# Reviewing a minibinder against NuoE

The binder covers a surface of NADH-quinone oxidoreductase subunit NuoE, from Chloroflexota, formed by several helices and neighbouring loops, with both hydrophobic and polar side chains. All structures and binding outcomes here come from computational prediction, not from measurement.

Target sequence: MLSEQTKQHITHLRTVYPQRQSALLPALYAAQGEIGSLLDEALDEVAELLDLPPAEVGSVASFYTMFYRHPVGKNIISLCTNLSCHLLGADTLAAYLSKKLGIGNGETTADGKITLEFVECIGACDFAPAMLVNGTLYKNMTEEKVDRLIEELQKA

Starting design, a 72-residue minibinder: GFSEEALVILYEFHLYLLKELRKRGKKPSFKALRRLTRAVQRKIVETDNNLDKVPKEVKKIMEKFLRKFLSN

In silico complex, binder last:
């Protein structure tokens, strides 16, 4: 499931910190970065590499919202649609994204390249409309910026 | 995205919180832990993983949560 390179990286992380538990979140994040989502098989591999109970690893993966326990597209757009961002135009941009991509909240484009989700405000009301793309913060988004972003993601 | 060091800080905070609550005979609800760790995760994103400020902001959120939780 995980490549040898990723397994070696996770094993290395285990040695960098005084406790193997300290490496759990970066290990899960590295695994998700390679394979896209954390299905049970990937979680079992991480648990084995870190010598941690599989139940503990599974609980952590379910606890943190940045981990996907189900298949997702190659790129994930997470648009903040909290009440505060709503008042600053996030709903209009959400509708634009849905129409442009032909998908709704939690859905993935037919080619598997983009998953769209609407999420709570990430503390970026000063930068609204704000979104995360593969975990990277994009500030003050406009329809023009969205167009360029989608074009870039679809090339990959 | 998240740096590896920021993710370590986030989970070590989580483990520290559980340890401190156990010492006081308290067990936080799943919802309370999720709310607190989400606030910390949000602060990390706001600082663009600026590690000079992440531990300080995490500590402030942790202290506020512990005061509020232990007062109830």
């Amino acid at each position: 499931m995980l490549s040898e390179q990723t397994k070696q990286h996770i094993t290395h992380l285990r040695t960098v910190y005084p406790q193997r538990q300290s490496a759990l979140l970066p290990a899960l994040y590295a695994a998700q970065g390679e394979i896209g989502s954390l299905l049970d098989e990937a979680l079992d591999e991480v648990a084995e590499l870190l010598d941690l109970p599989p139940a503990e690893v599974g609980s952590v993966a379910s606890f943190y919202t940045m981990f996907y326990r189900h298949p997702v597209g190659k790129n994930i757009i997470s648009l903040c649609t909290n009440l505060s961002c709503h008042l600053l135009g996030a709903d209009t941009l959400a509708a634009y994204l849905s129409k442009k991509l032909g998908i709704g909240n939690g859905e993935t484009t037919a080619d598997g390249k983009i998953t769209l989700e609407f999420v709570e405000c990430i503390g970026a009301c000063d930068f609204a409309p704000a979104m995360l793309v593969n975990g990277t913060l994009y500030k003050n988004m406009t329809e023009e910026k969205v167009d360029r972003l989608i074009e870039e993601l679809q090339k990959a | 995205g998240f740096s590896e060091e920021a993710l370590v800080i986030l989970y070590e905070f989580h483990l520290y919180l559980l340890k401190e609550l156990r010492k006081r005979g308290k067990k936080p609800s799943f919802k309370a832990l999720r709310r607190l760790t989400r606030a910390v995760q949000r602060k990390i994103v706001e600082t663009d993983n600026n590690l000079d400020k992440v531990p300080k902001e995490v500590k402030k959120i942790m202290e506020k949560f512990l005061r509020k939780f232990l007062s109830n």

The binder presents its first two helices to this surface. Throughout, mutated residues are the binder's, and the partners they touch are the target's.

## Trial 1: F2K and L7F

Phe2, in the binder's opening loop, rests on target Tyr29 and hydrogen-bonds to it through its backbone. Leu7, in helix 1, lies against Leu25, Pro26 and Tyr29. Predicted affinity for the double variant drops sharply, and no reliable binding position emerges. Lysine gives up an aromatic contact and phenylalanine may crowd position 7, so either could be responsible. The starting design stays.

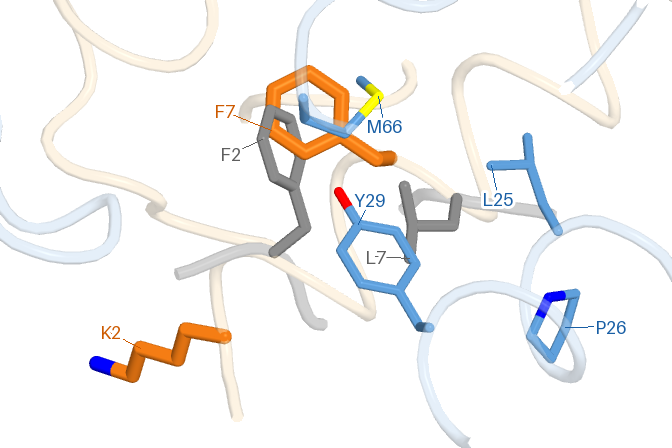
L7F and F2K near target Leu25, Pro26, Tyr29 and Met66, with old side chains gray, new ones orange and target residues blue. Throughout, dashed lines are the polar contacts of just the one model drawn; some don't hold up in repeat predictions, and the text doesn't count them.

## Trial 2: L10F, Y11A and D48E

Leu10 contacts target Leu25 and Tyr64, while Tyr11 sits among Gln21, Leu24, Leu25, Val60 and Tyr64. Asp48, in a loop, has no consistent partner. The mutant's modelled binding is greatly diminished, and it is discarded. Its placement is uncertain, but alanine probably leaves the tyrosine's pocket empty.

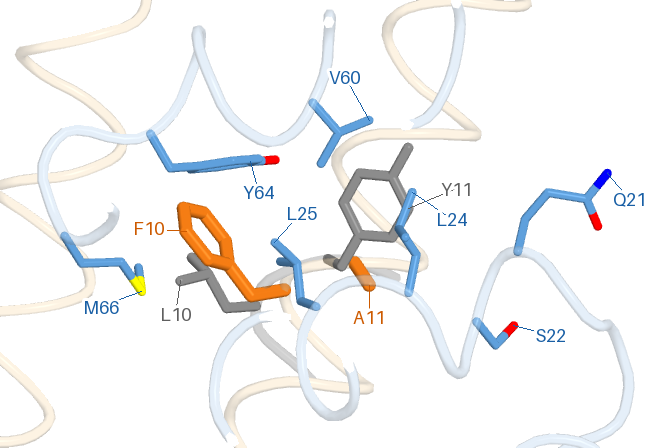
Y11A and L10F with target Gln21, Leu24, Leu25, Val60 and Tyr64.

## Trial 3: F2L and Y11N

These mutations replace the rings lying against target Tyr29 and in the pocket by Leu24 and Val60. They severely undermine the predicted interaction, leaving no dependable complex, and are dropped. Short, polar asparagine seems a poor filler for a largely hydrophobic pocket, though F2L may contribute.

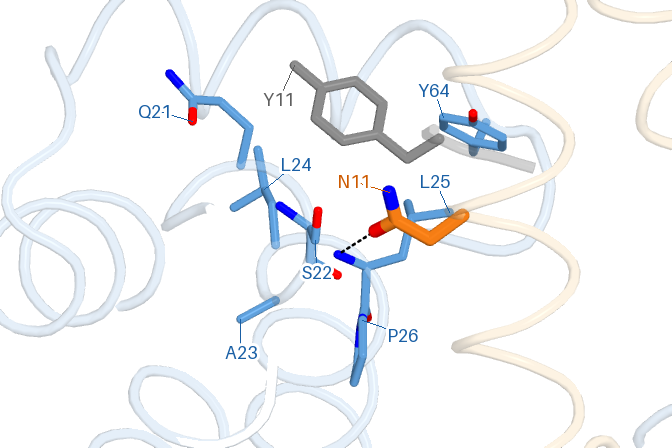
Y11N with target Gln21, Leu24, Leu25 and Tyr64.

## Trial 4: L7A, L15V and R34M

Leu7 covers target Leu25, Pro26 and Tyr29, and Leu15 grazes Gln21. Arg34, in helix 2, leans on Phe63 and hydrogen-bonds to its backbone. Predicted affinity falls steeply, with no settled arrangement, so the starting design remains. Alanine removes hydrophobic surface, and methionine cannot donate arginine's hydrogen bond. Both losses could matter.

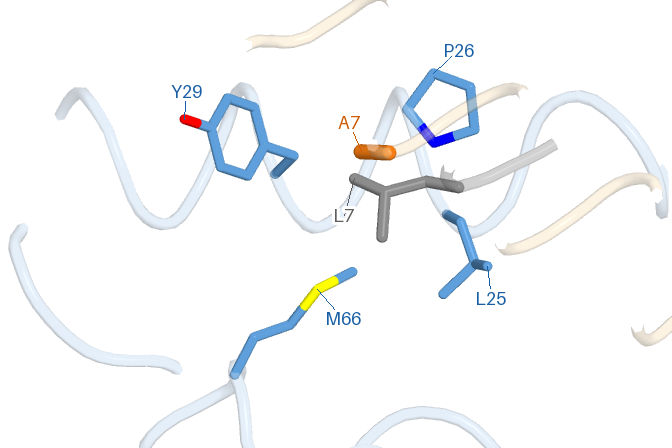
L7A with target Leu25, Pro26, Tyr29 and Met66.

## Trial 5: L7I, L15A and R34F

The same positions change, facing target Leu25, Gln21 and Phe63 respectively. Computed binding is again much diminished, with no trustworthy placement, and the variant is set aside. Isoleucine keeps leucine's size but branches nearer the backbone, so shape may matter. However, the hydrogen bond from position 34 is also removed again.

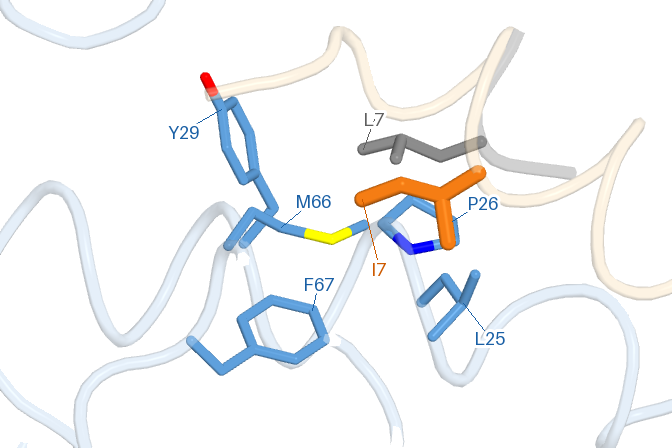
L7I, laid onto the earlier design's pose, with target Leu25, Pro26 and Tyr29.

## Trial 6: E5Y and D48S

Glu5 only brushes target Tyr17, and Asp48 has no regular contact. The pair weakens the predicted interaction and is not kept. Neither new residue holds a steady contact with the target, so the contacts do not explain the loss.

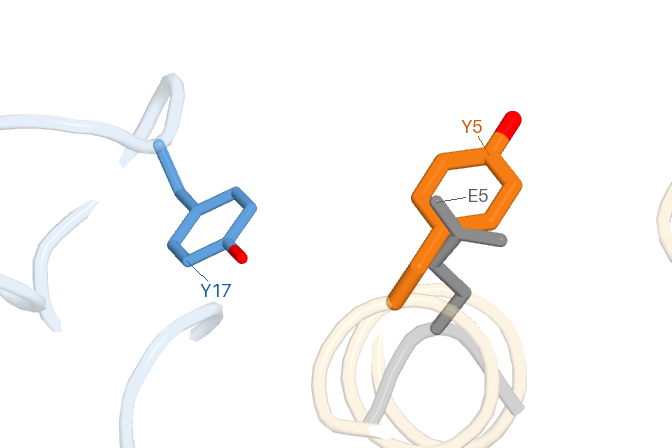
E5Y beside target Tyr17.

## Trial 7: F2L, H14I and T37V

Phe2 lies on target Tyr29. His14 and Thr37 both press against Phe63 and Tyr64, and His14 also hydrogen-bonds to Tyr64. Predicted affinity goes down heavily, without a reliable complex, and the mutations are dropped. Losing histidine's ring and hydrogen bond is one plausible cause, although all three positions lie in the interface.

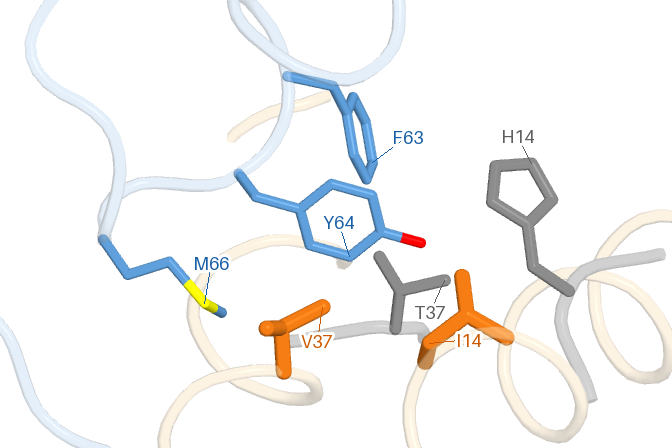
T37V and H14I with target Phe63, Tyr64 and Met66.

## Trial 8: E4Q, Y11E and E12M

Glu4 hydrogen-bonds to target His9 and touches Leu13 and Pro26. Tyr11 fills its pocket, and Glu12 hydrogen-bonds to Ser22. Modelled binding is far poorer, with no clear docking position, so the starting design stands. Burying a carboxylate among leucines and valine is probably costly, and methionine is ill suited to bonding with Ser22.

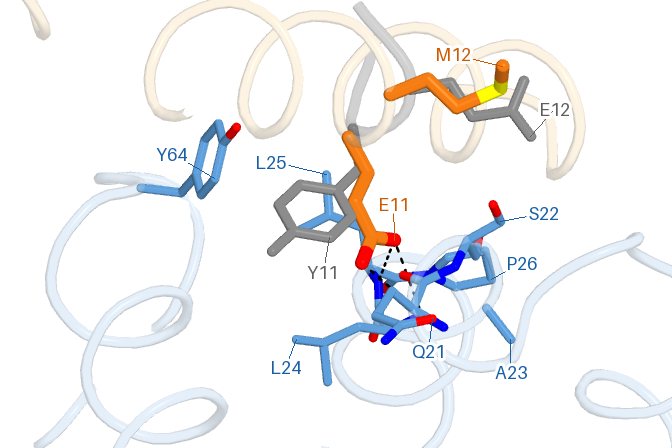
Y11E and E12M with target Gln21, Ser22, Leu24, Leu25 and Tyr64.

## Trial 9: E5G and L15F

Both residues are peripheral, with Glu5 skimming target Tyr17 and Leu15 skimming Gln21. The mutations badly undermine the predicted interaction, leave the binder's position unresolved and are discarded. Such light contacts hardly account for this, though glycine could destabilize helix 1.

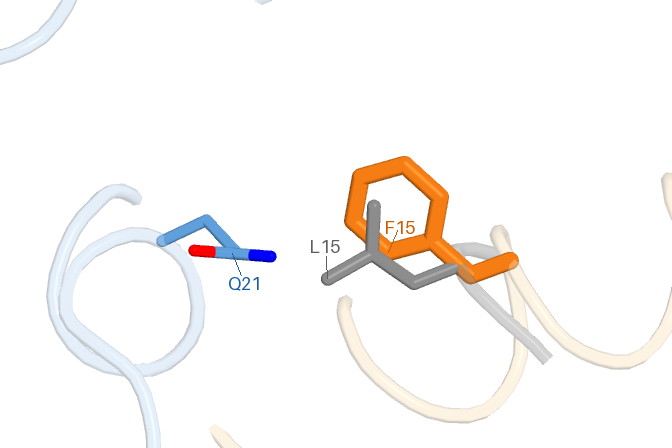
L15F beside target Gln21.

## Trial 10: E4Q and E46D

Glu4 hydrogen-bonds to target His9, while Glu46, in helix 2, just reaches Gly123. Predicted affinity goes down, and the starting design is retained. Gln4 still touches Leu13 and Pro26 but bonds to Tyr17 instead of His9, and the shorter Asp46 has no steady partner. Glutamate may suit His9 better, but E4Q is not tested alone.

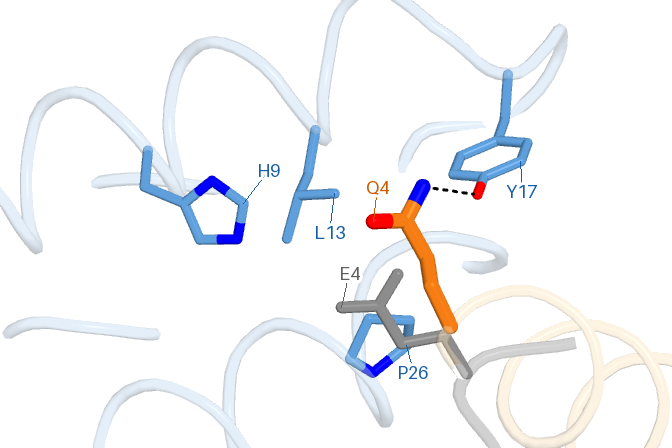
E4Q with target His9, Leu13, Tyr17 and Pro26.

## Trial 11: Q41R and D48T

Gln41 lightly touches target Tyr64, Thr65 and Met66, and Asp48 has no stable partner. The mutant's computed binding is diminished, and it is not carried forward. Arg41 merely grazes Thr65 and Leu132, while Thr48 makes no consistent contact. Arginine may add bulk and charge without a useful bond in return.

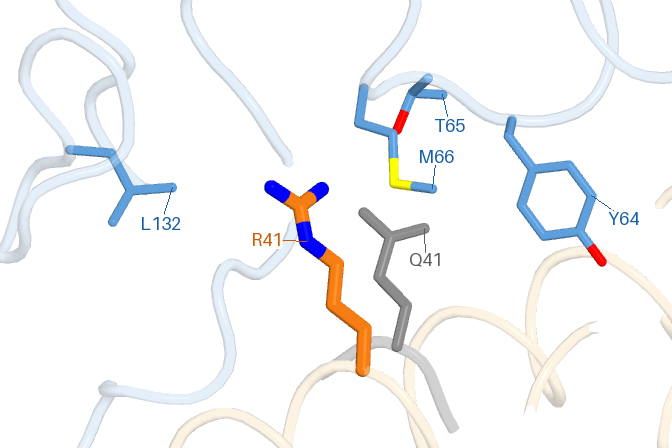
Q41R with target Tyr64, Thr65, Met66 and Leu132.

## Trial 12: F2H, L15Q and F30Y

Phe2 rests on target Tyr29, Leu15 brushes Gln21, and Phe30 sits against Phe63. The predicted interaction is much weaker, and the variant is dropped. Tyr30 keeps its Phe63 contact, but Gln15 loses touch with the target, and His2 hardly reaches Tyr29 and lacks the backbone hydrogen bond. That loosened end of the binder is the likeliest cause.

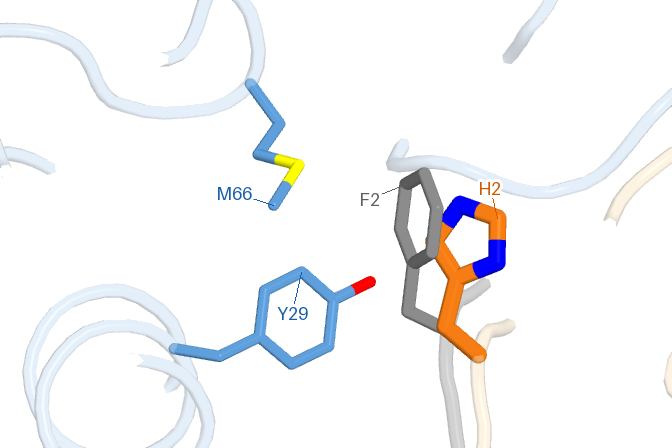
F2H with target Tyr29 and Met66.

## Trial 13: L10F, Y11L and D48M

Leu10 and Tyr11 share target Leu25 and Tyr64, while Asp48 has no lasting contact. Predicted affinity declines steeply, with no dependable placement, so the starting design remains. Hydrophobicity alone may not replace tyrosine's long, flat ring, although L10F could also disturb the fit.

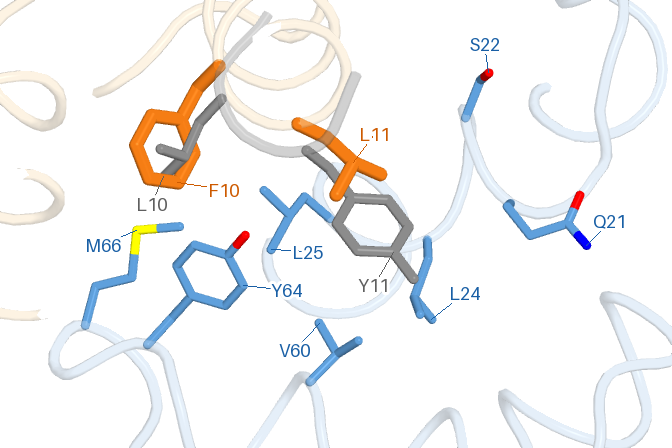
Y11L and L10F with target Leu24, Leu25, Val60 and Tyr64.

## Trial 14: Q41E, R42F and V45I

In helix 2, Gln41 skims target Tyr64, Thr65 and Met66, Arg42 lies on Ile122 and Gly123, and Val45 brushes Ile122 and Leu137. The mutant's modelled binding is enhanced, making it the best design so far.

Glu41 now sits against all three of its neighbours, hydrogen-bonding to the Thr65 side chain and the backbones of Thr65 and Met66. Phe42 settles against Cys121, Ala124, Phe127 and Leu137, while Ile45 stays marginal. Binder Arg38 gains contacts with Thr65 and Val119, and binder Glu46 with Phe127, though binder Glu12 no longer rests against Ser22. A carboxylate accepting hydrogen bonds and a ring covering a hydrophobic patch both plausibly help, but their shares cannot be separated.

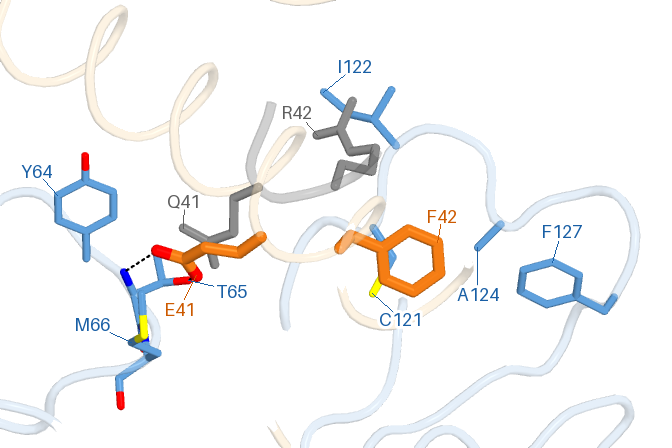
R42F and Q41E with target Thr65, Met66, Cys121, Ala124 and Phe127.

## Trial 15: L7V, L10F and F42L

In the best design so far, Leu7 touches target Leu25, Pro26, Tyr29 and Met66. Leu10 touches Leu25 and Tyr64, and Phe42 covers the Phe127 patch. These mutations strongly undermine the predicted interaction, so the trial 14 design stays.

Val7 loses Tyr29 and Met66, Phe10 loses Leu25, and Leu42 loses Cys121 and Phe127. Minor contacts shift elsewhere in both directions. The smaller side chains at 7 and 42 apparently fall short, while the ring at 10 may fit awkwardly.

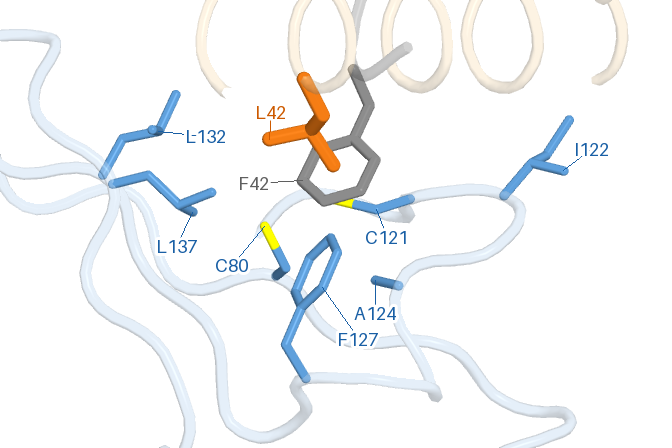
F42L with target Cys121, Ala124, Phe127 and Leu137.

## Trial 16: T37F and V40A

Thr37 now hydrogen-bonds to the backbone of target Phe63 and touches Tyr64, while Val40 has no steady partner. Predicted affinity goes up, and both mutations are kept.

Phe37 lies against both Phe63 and Tyr64, and binder Arg34 bonds to the Phe63 backbone in place of Ser62's. Binder Glu12 regains its packing against Ser22, while binder Leu7 loses Met66 and binder Glu41 loses Tyr64. Aromatic packing probably explains the gain. Ala40 has no regular target contact, but could help by making room within the binder.

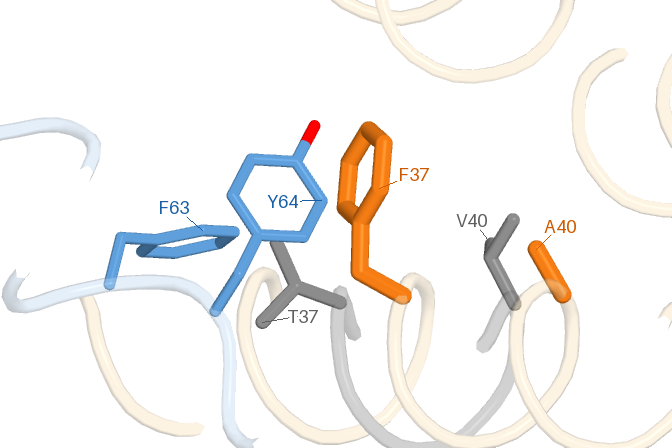
T37F and V40A with target Phe63 and Tyr64.

## What this target wants from a binder

The best design overall carries T37F, V40A, Q41E, R42F and V45I. It is predicted to bind far better than the start, with a confidently modelled interface.

Final design: GFSEEALVILYEFHLYLLKELRKRGKKPSFKALRRLFRAAEFKIIETDNNLDKVPKEVKKIMEKFLRKFLSN

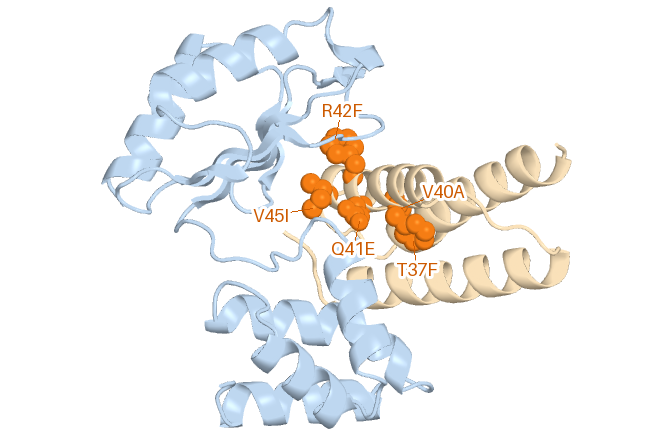
The final complex, with the target pale blue, the binder pale orange and side chains that differ from the start as orange spheres.

Every trial combines mutations, so single-position preferences are inferences. At the binder's N-terminal end, the predictions favor keeping Phe2 against target Tyr29, leucines at 7 and 10 over Leu25, and Tyr11 in the pocket by Leu24, Val60 and Tyr64. They also favor retaining the hydrogen bonds from binder Glu4, Glu12 and His14 to target His9, Ser22 and Tyr64 respectively.

On helix 2, they favor an aromatic ring at 37 against target Phe63 and Tyr64, with binder Arg34 bonding to the backbone nearby. Position 41 appears to want a hydrogen-bond acceptor such as glutamate facing Thr65, and position 42 a phenylalanine reaching Phe127 and Leu137.

The predictions argue against replacing binder Tyr11 with smaller or charged residues, reshaping Leu7, enlarging Leu10 or shrinking Phe42. Even the peripheral binder positions 5, 15 and 48 deserve caution, since every variant that changes them is predicted to bind less well.